# A minibinder for a Flavobacteriales LysR-type HTH protein

The target is an HTH LysR-type domain-containing protein from a Flavobacteriales bacterium, and the sequence used may represent just one domain of it. The binder was a helical miniprotein of 93 residues.

Target sequence: MTKGPERLQVRSRIWIDRDGRAFLGGGRVALLERIASTGSISQAARELGISYRKAWGMVEAMERAAEEPLVERDSGGRGGGGTRLTPYGRRAVKVFRQMEQQCRDRVDELMEQARL

Starting binder sequence: SKEKMEELRKEMLEDLEKAKAKAAKLVKEEKGGEAKEEAEKDLRFIKSPIFETKSANGEVLKDLIKAGAEIAVKMGILTEKEKEEIIKEVDAQ

Structure prediction before any mutation:
């Protein structure tokens, strides 16, 4: 069994482009997940420590790249607008996280096989 | 108070109308590249219906007023000091 260096560890990050435009990445998907859990772009932005304008810009950029809405207004109405992911938005998060994990697993496996 | 927050919201909307005009002029005048793309993004933000929602709860409205003040400074409608005063007043609510 080939031992890798005791302290070496590979780090990996992925992102998905569409036609050369950034679509999904770790930060953008984290924002979508927080929108799903909080029901609010505003609250999601606070939890991520970014401004509302930056959060809005991230969603807008993703939707422009996808040419599909990723968020939609909840039907609540009176208590202030709620926000949720569209079915496409939920699928985007799921696909990205699954792809991210599979890539990490494969890269980690290759690092274990490395002879550095 | 609710009355003060509504006053701030109305002031924000007035500033955003002026900011919209400035941003639209920048988009028209920029030749291309990153400067034009930034102006176009700013214009889309200023035109977003999120600023006109009547159902925003108090915390969402505070965030919107602050974001509106920030873009108004960028467009030259407000000074940085005026933005700071708006933020202080919002935070006191």
């Amino acid at each position: 069994m080939t031992k890798g260096p005791e302290r070496l560890q590979v780090r990996s990050r992925i992102w998905i482009d569409r036609d050369g435009r950034a679509f999904l990445g770790g930060g953008r998907v984290a924002l979508l997940e927080r929108i799903a859990s909080t029901g609010s772009i505003s609250q999601a932005a606070r939890e991520l420590g970014i401004s509302y304008r930056k959060a809005w810009g991230m969603v807008e950029a993703m939707e422009r790249a996808a040419e599909e809405p990723l968020v939609e207004r909840d039907s609540g109405g009176r208590g202030g607008g709620g926000t949720r992911l569209t079915p496409y938005g939920r699928r985007a998060v799921k696909v990205f996280r699954q792809m991210e994990q599979q890539c990490r697993d494969r890269v980690d496996e290759l690092m274990e096989q490395a002879r550095l | 108070s609710k009355e003060k927050m509504e006053e701030l919201r109305k002031e924000m909307l007035e500033d955003l109308e002026k900011a919209k005009a400035k941003a639209a002029k920048l988009v028209k005048e920029e030749k291309g590249g990153e400067a034009k793309e930034e102006a176009e993004k700013d214009l889309r933000f200023i035109k977003s219906p999120i600023f006109e929602t009547k159902s925003a709860n108090g915390e969402v409205l505070k965030d919107l007023i602050k974001a509106g003040a920030e873009i108004a400074v960028k467009m030259g409608i407000l000074t940085e000091k005026e933005k700071e005063e708006i933020i202080k007043e919002v935070d006191a609510q």

The site on the target comprised helical residues I41, S42, Q43, R46, Y52, R53, W56, E60 and R64, strand residues R73 and T83, and loop residues S40, D74 and G82.

All structures described here were computed, and every gain, loss or lack of change is an estimate, not a measurement. Each variant was made from and compared with the reference, the best design up to that point. The first reference was the starting binder, which could not be placed reliably on the target.

## Binder helices 2 and 3

M75L, in helix 3, ranked lower than the start. It exchanged a flexible methionine for a branched side chain of similar hydrophobicity. Neither design had a dependable binding mode, so no contact explained the difference.

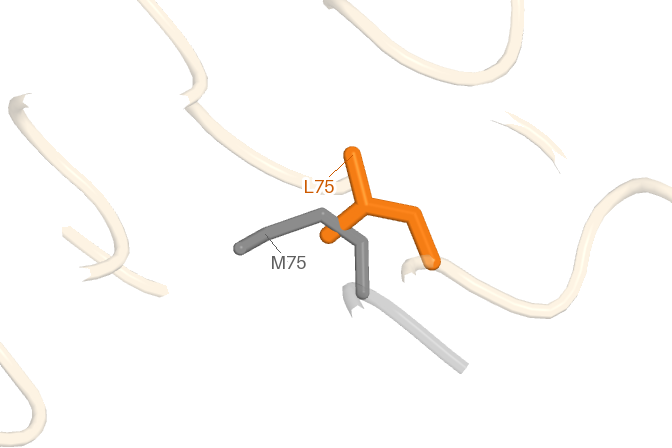
Binder substitution M75L, with the old side chain gray and the new one orange; target residues, blue in these close-ups, are too distant to be drawn here. Each close-up shows one of several predicted models, with close polar atoms joined by dashes; the text follows the consensus of the predictions, so the two can differ.

Predicted affinity was lower with E59L/L64F/K74R, all in helix 3. The variant replaced an acid with a hydrophobe, enlarged a leucine to an aromatic ring and kept the positive charge at 74. The complex stayed uncertain, and the three effects could not be separated.

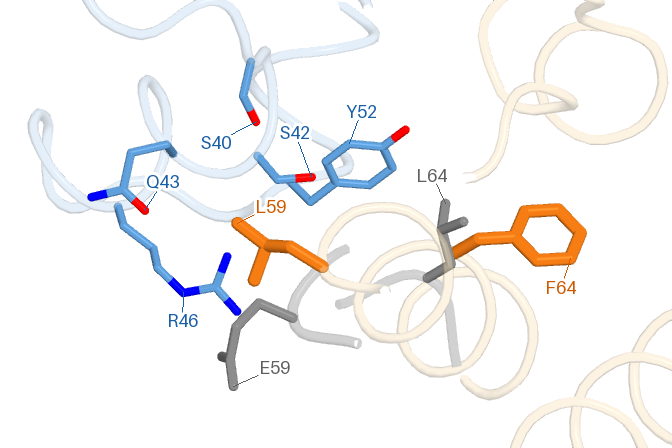
Binder E59L and L64F, with target S40, S42, Q43, R46 and Y52.

E38L/D42H/E59Q was predicted to weaken binding. It removed acids from both helix 2 and helix 3. Losing negative charge may be unhelpful against a site rich in arginine, although no trustworthy pose was available to support that reading.

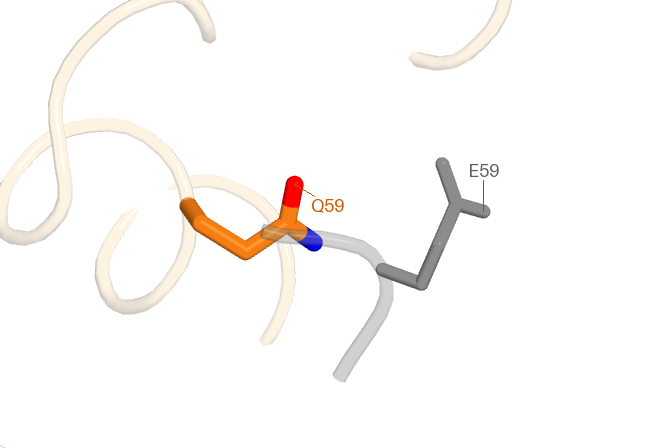
Binder E59Q, with the old binder overlaid on the new pose and no target residue near enough to draw.

The variant R44I/I50K/D63Y ranked below the reference. It moved a positive charge along helix 2, from 44 to 50, and put an aromatic ring in place of an acid in helix 3. Its placement was too doubtful to tie the result to any one substitution.

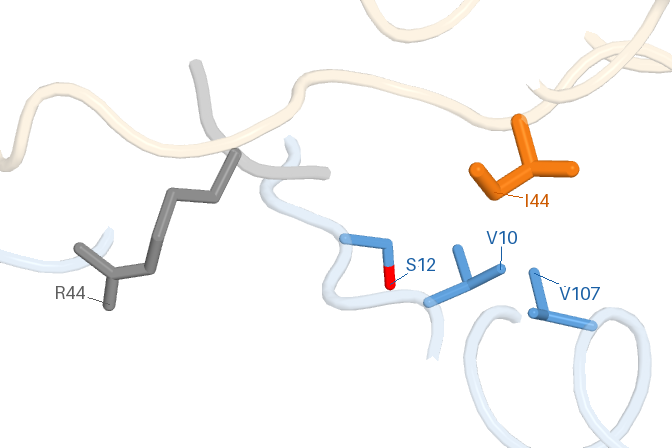
Binder R44I, with the old binder overlaid on the new pose and target V10, S12 and V107 shown.

On its own, I50L gave a lower predicted affinity. This helix 2 substitution kept the size and hydrophobicity of the side chain and only moved its branch point. Shape may matter here, but the unresolved interface gave no evidence of how.

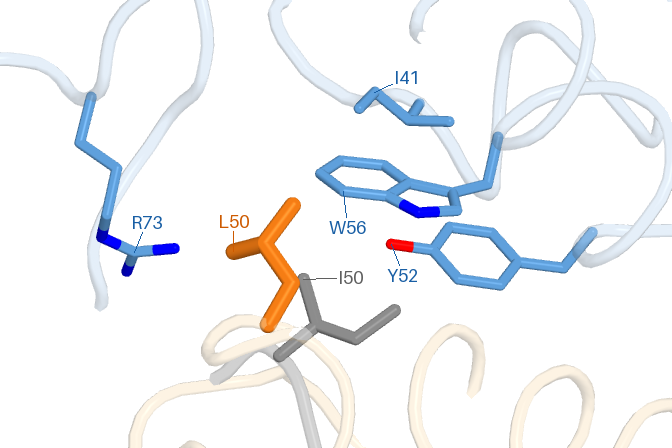
Binder I50L, with target I41, Y52, W56 and R73.

D42V also ranked lower. Valine removed a negative charge from helix 2, and its β-branched side chain is not especially favorable in a helix. With no settled orientation for either design, the cause remained open.

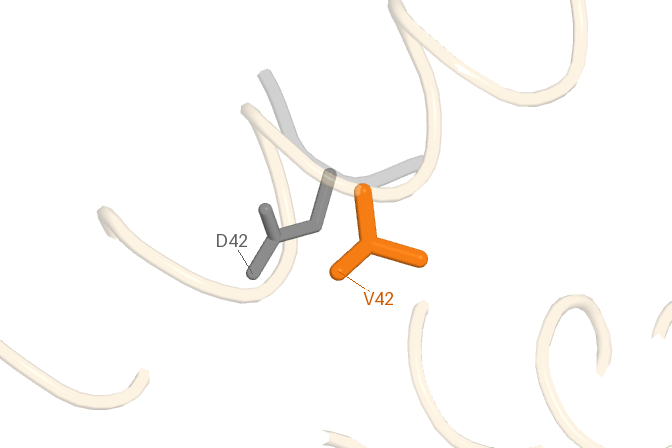
Binder D42V, with the old binder overlaid on the new pose and no target residue within drawing range.

F45Q/S48K/I50V was predicted to bind more weakly than the start. Together these substitutions made helix 2 less hydrophobic and more positive, removing a ring, adding a lysine and shortening an isoleucine. No reliable contacts emerged to distinguish their contributions.

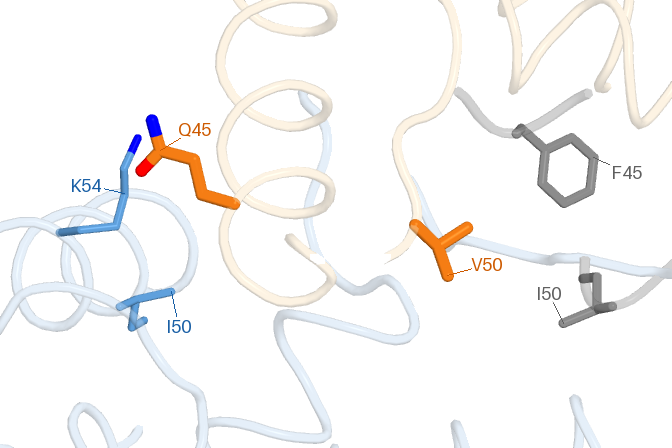
Binder F45Q and I50V, with the old binder overlaid on the new pose and target I50 and K54 shown.

With D63G, the ranking fell. Glycine both deleted a carboxylate and introduced backbone flexibility into helix 3. Either could have been costly, but the binder's position was still undetermined.

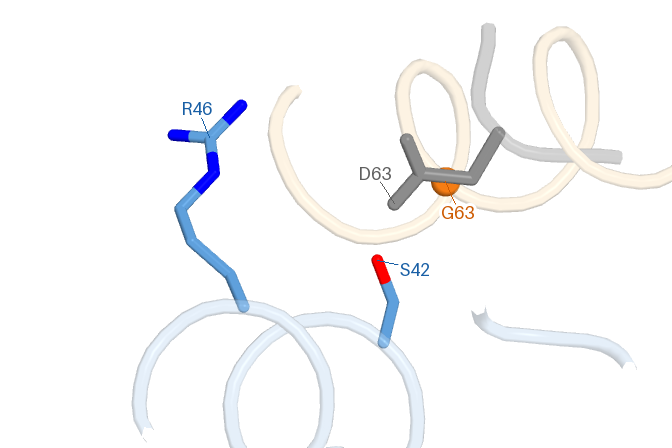
Binder D63G, with target S42 and R46.

## The surface around target Y52, R53 and W56

F45Y/S55H/L64Y lowered the predicted affinity. It added a hydroxyl to the ring at 45 and introduced larger rings at 55, in helix 2, and 64, in helix 3. The variant had no convincing fit to the target, and the starting binder remained the reference.

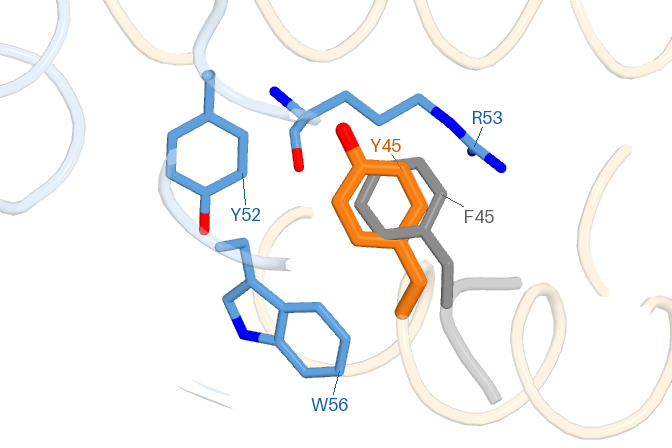
Binder F45Y, with target Y52, R53 and W56.

K41E, a charge reversal in helix 2, ranked higher and became the new reference. The binder now adopted a well-defined pose, in which its E41 lay against target R53 and formed a salt bridge with it. Replacing a lysine that could repel this arginine with an acid that attracted it plausibly explained the gain. The fit was imperfect, since binder E41 also came close to the like-charged target E60. Subsequent variants all carried K41E unless they changed that position again.

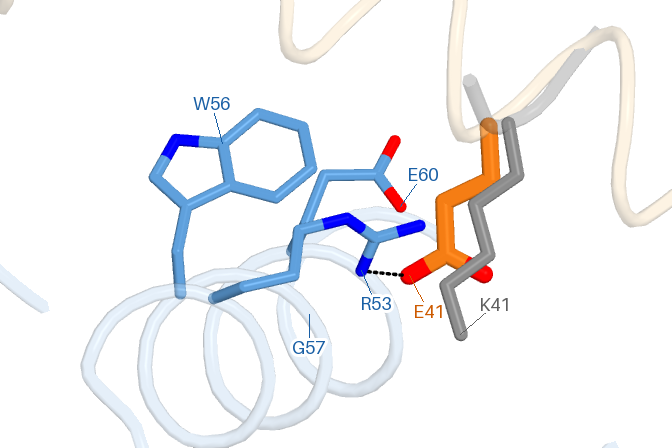
Binder K41E, with target R53, W56, G57 and E60.

K47E, the same reversal farther along helix 2, was predicted to weaken binding. Binder K47 had made no persistent contact with the target, yet with glutamate there the pose became uncertain. The contacts did not explain this. Added negative charge evidently did not help everywhere, and may have needed a suitably placed partner.

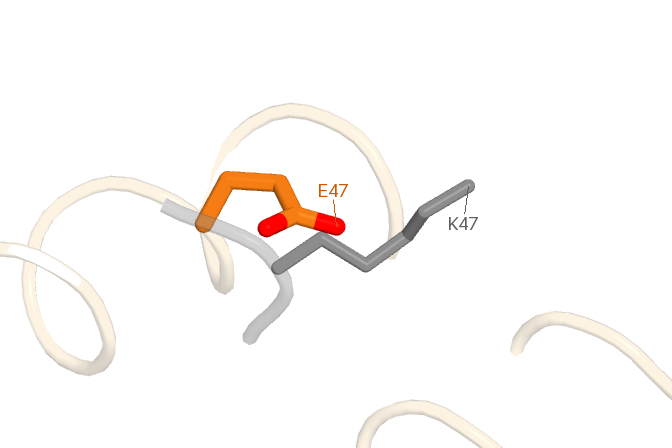
Binder K47E, with the variant overlaid on the earlier design's pose and no target residue close enough to draw.

Predicted affinity was far lower for F45L/S55A/D63E, which lost the defined binding mode. In the reference, binder F45 rested against target Y52, R53 and W56, and binder S55 hydrogen-bonded to target R73. Binder D63 touched and hydrogen-bonded to target S42 while forming a salt bridge with target R46. Leucine lacks a flat aromatic face, alanine lacks the hydroxyl, and glutamate holds its charge farther out. Any of these could have disturbed the interface.

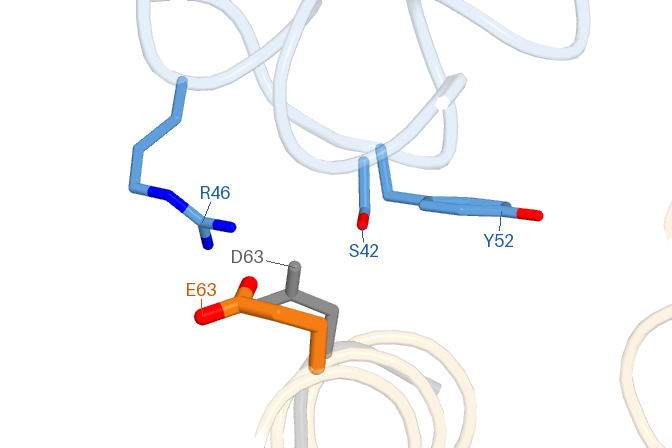
Binder D63E, with the variant overlaid on the earlier design's pose and target S42, R46 and Y52 shown.

## Charged positions in and around the interface

D15H, in helix 1, ranked far below the reference. Binder D15 had no lasting contact with the target, but the histidine variant could no longer be positioned with confidence. An effect on the binder's own fold or overall charge was possible, though the contacts offered no explanation.

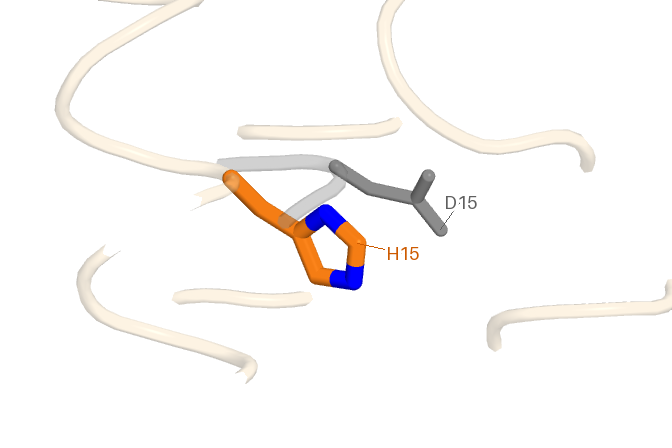
Binder D15H, with no target residue near enough to be shown.

R44Y was predicted to weaken binding greatly. Binder R44, in helix 2, had formed a salt bridge with target E60 and lain against target R64, despite their shared charge. Tyrosine could not keep the salt bridge, and the pose became unreliable. Pairing with target E60 therefore seemed to be worth more than the nearby repulsion cost.

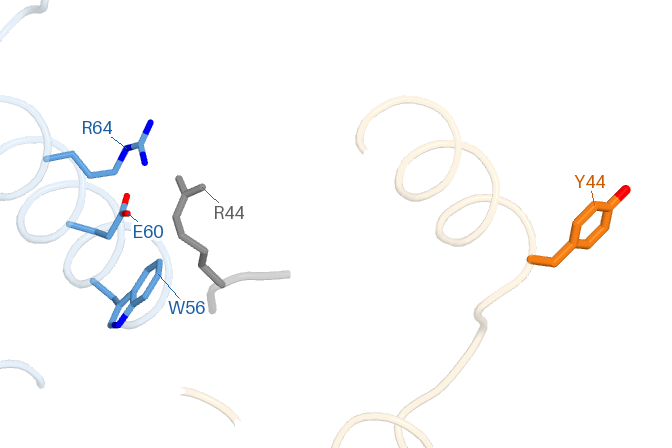
Binder R44Y, with the variant overlaid on the earlier design's pose and target W56, E60 and R64 shown.

Tested alone on this reference, E59Q gave a much lower predicted affinity and no clear docking arrangement. Binder E59, in helix 3, had only grazed target R46, so direct contact accounted poorly for so large a drop. Glutamine keeps roughly the same shape without the charge, which suggested that longer-range attraction to the arginine mattered. That would also fit the earlier variants that lost this acid.

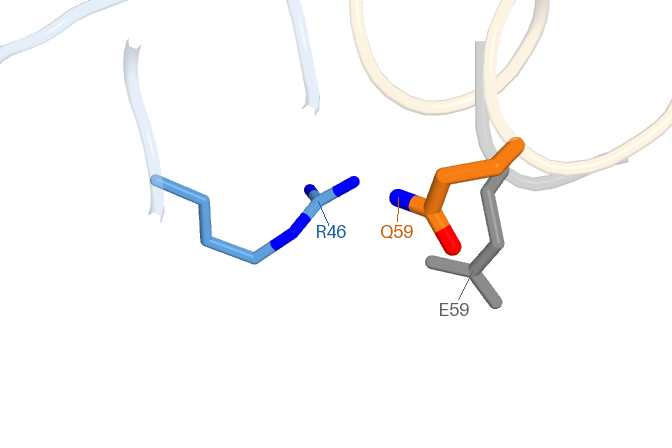
Binder E59Q, with the variant overlaid on the earlier design's pose and target R46 shown.

E41R/D42Y/L64A ranked much lower, and its placement was again uncertain. Binder E41 and D42 had each formed a salt bridge with target R53, while binder L64 had leaned on target Y52. The variant removed both acids, restored a positive charge at 41 and cut away most of the leucine. The result was consistent with the earlier benefit of K41E, although no single substitution could be held responsible.

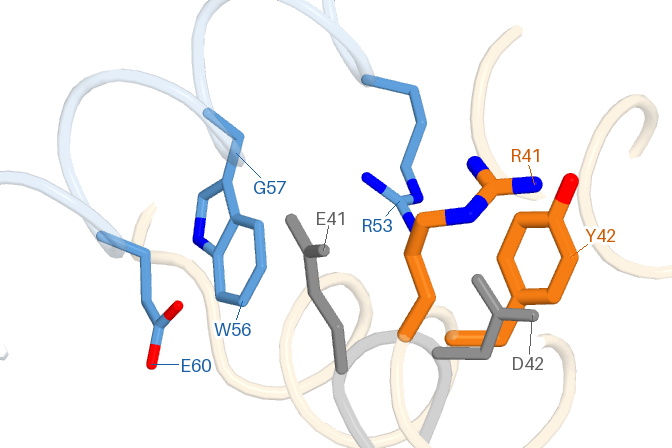
Binder E41R and D42Y, with the variant overlaid on the earlier design's pose and target R53, W56, G57 and E60 shown.

## Helix 2 beside target Y52 and R73

P49V/N57D/Q93N ranked far higher and became the reference, with K41E retained. Binder P49, in helix 2, had made no consistent target contact, whereas V49 sat against target Y52. The loop positions 57 and 93 had no stable contact before or after.

The pose also shifted. Binder S48 gained hydrogen bonds to target Y52 and R73, and binder E41 came to rest on target W56 and was no longer close to target E60. Binder R44 stopped pressing against target R64, and binder I50 lost its contact with target Y52. Valine offers a compact hydrophobic surface and restores the backbone NH that proline lacks, so it may have helped the helix settle differently. It was not tested alone, however, and the gain belonged to the three substitutions together.

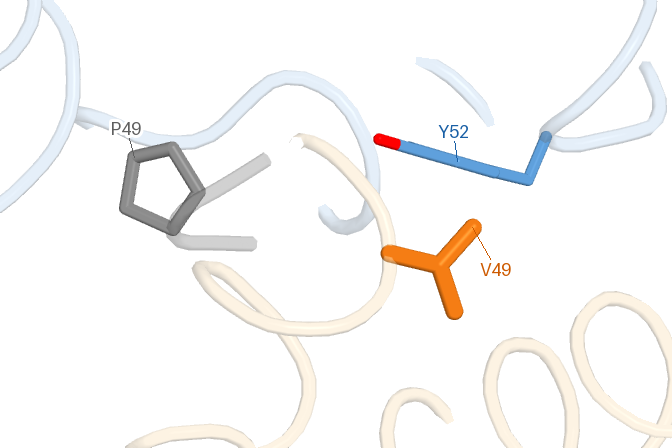
Binder P49V, with the old binder overlaid on the new pose and target Y52 shown.

Predicted binding was far weaker with R44E/F51E/E52L, all in helix 2, and the pose was no longer dependable. Binder R44 had contacted target W56 and paired with target E60, which a glutamate would be expected to repel. Binder F51 had covered target R73 and G82. Binder E52 had hydrogen-bonded to target S40 and S42 and to the backbone of target I41 and S42, while nestling against target I41 and Y52. Leucine's side chain cannot make those hydrogen bonds. Each substitution was a plausible cause, and none was isolated.

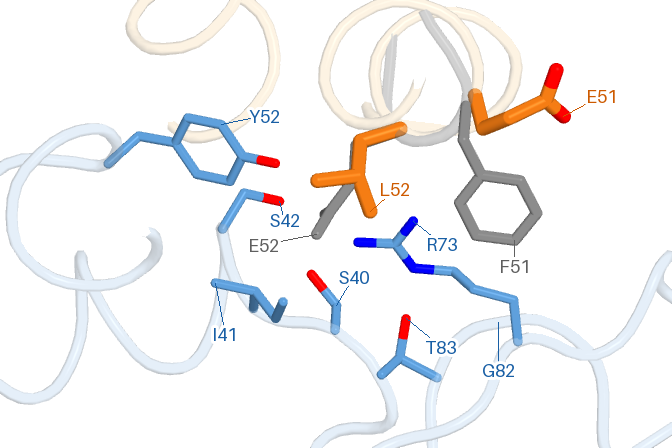
Binder E52L and F51E, with the variant overlaid on the earlier design's pose and target S40, I41, S42, Y52, R73, G82 and T83 shown.

## The whole interface

The best design carried K41E/P49V/N57D/Q93N. It ranked far higher than the start and had a confidently predicted interface.

Final binder sequence: SKEKMEELRKEMLEDLEKAKAKAAKLVKEEKGGEAKEEAEEDLRFIKSVIFETKSADGEVLKDLIKAGAEIAVKMGILTEKEKEEIIKEVDAN

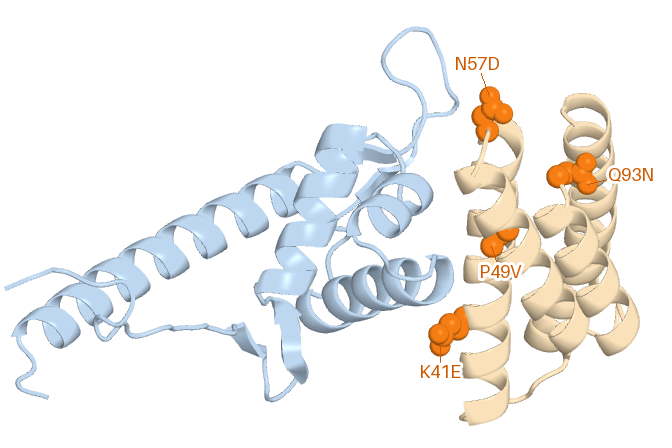
The final complex, with the target pale blue, the binder pale orange and the side chains that differ from the start as orange spheres.

The predictions favored hydrophobic cover for the target's aromatic residues. Target Y52 was surrounded by binder F45, V49, L64 and A67, with F45 also reaching target R53 and W56. Binder F51 lay over target R73 and G82, and binder V60 met target S42 and Q43. This pointed to phenylalanines at 45 and 51 and aliphatic side chains at 49, 60, 64 and 67. The evidence for 45, 49, 51 and 64 came from combined substitutions, and that for 60 and 67 from the modelled structure alone.

Around this patch, the predictions favored specifically placed polar groups. These were a glutamate at binder 52 to hydrogen-bond with target S40, I41 and S42, a serine at 48 for target Y52 and R73, and acids at 59 and 63 for target R46. An arginine at 44 paired with target E60. Glutamate was preferred at 41, where it first paired with target R53 and, in the final pose, lay against target W56.

The predictions argued against a positive charge at binder 41, against replacing the arginine at 44, and against removing the acids at 42, 59 or 63. They also disfavored K47E and D15H, so a position without direct target contact should not be assumed free to change.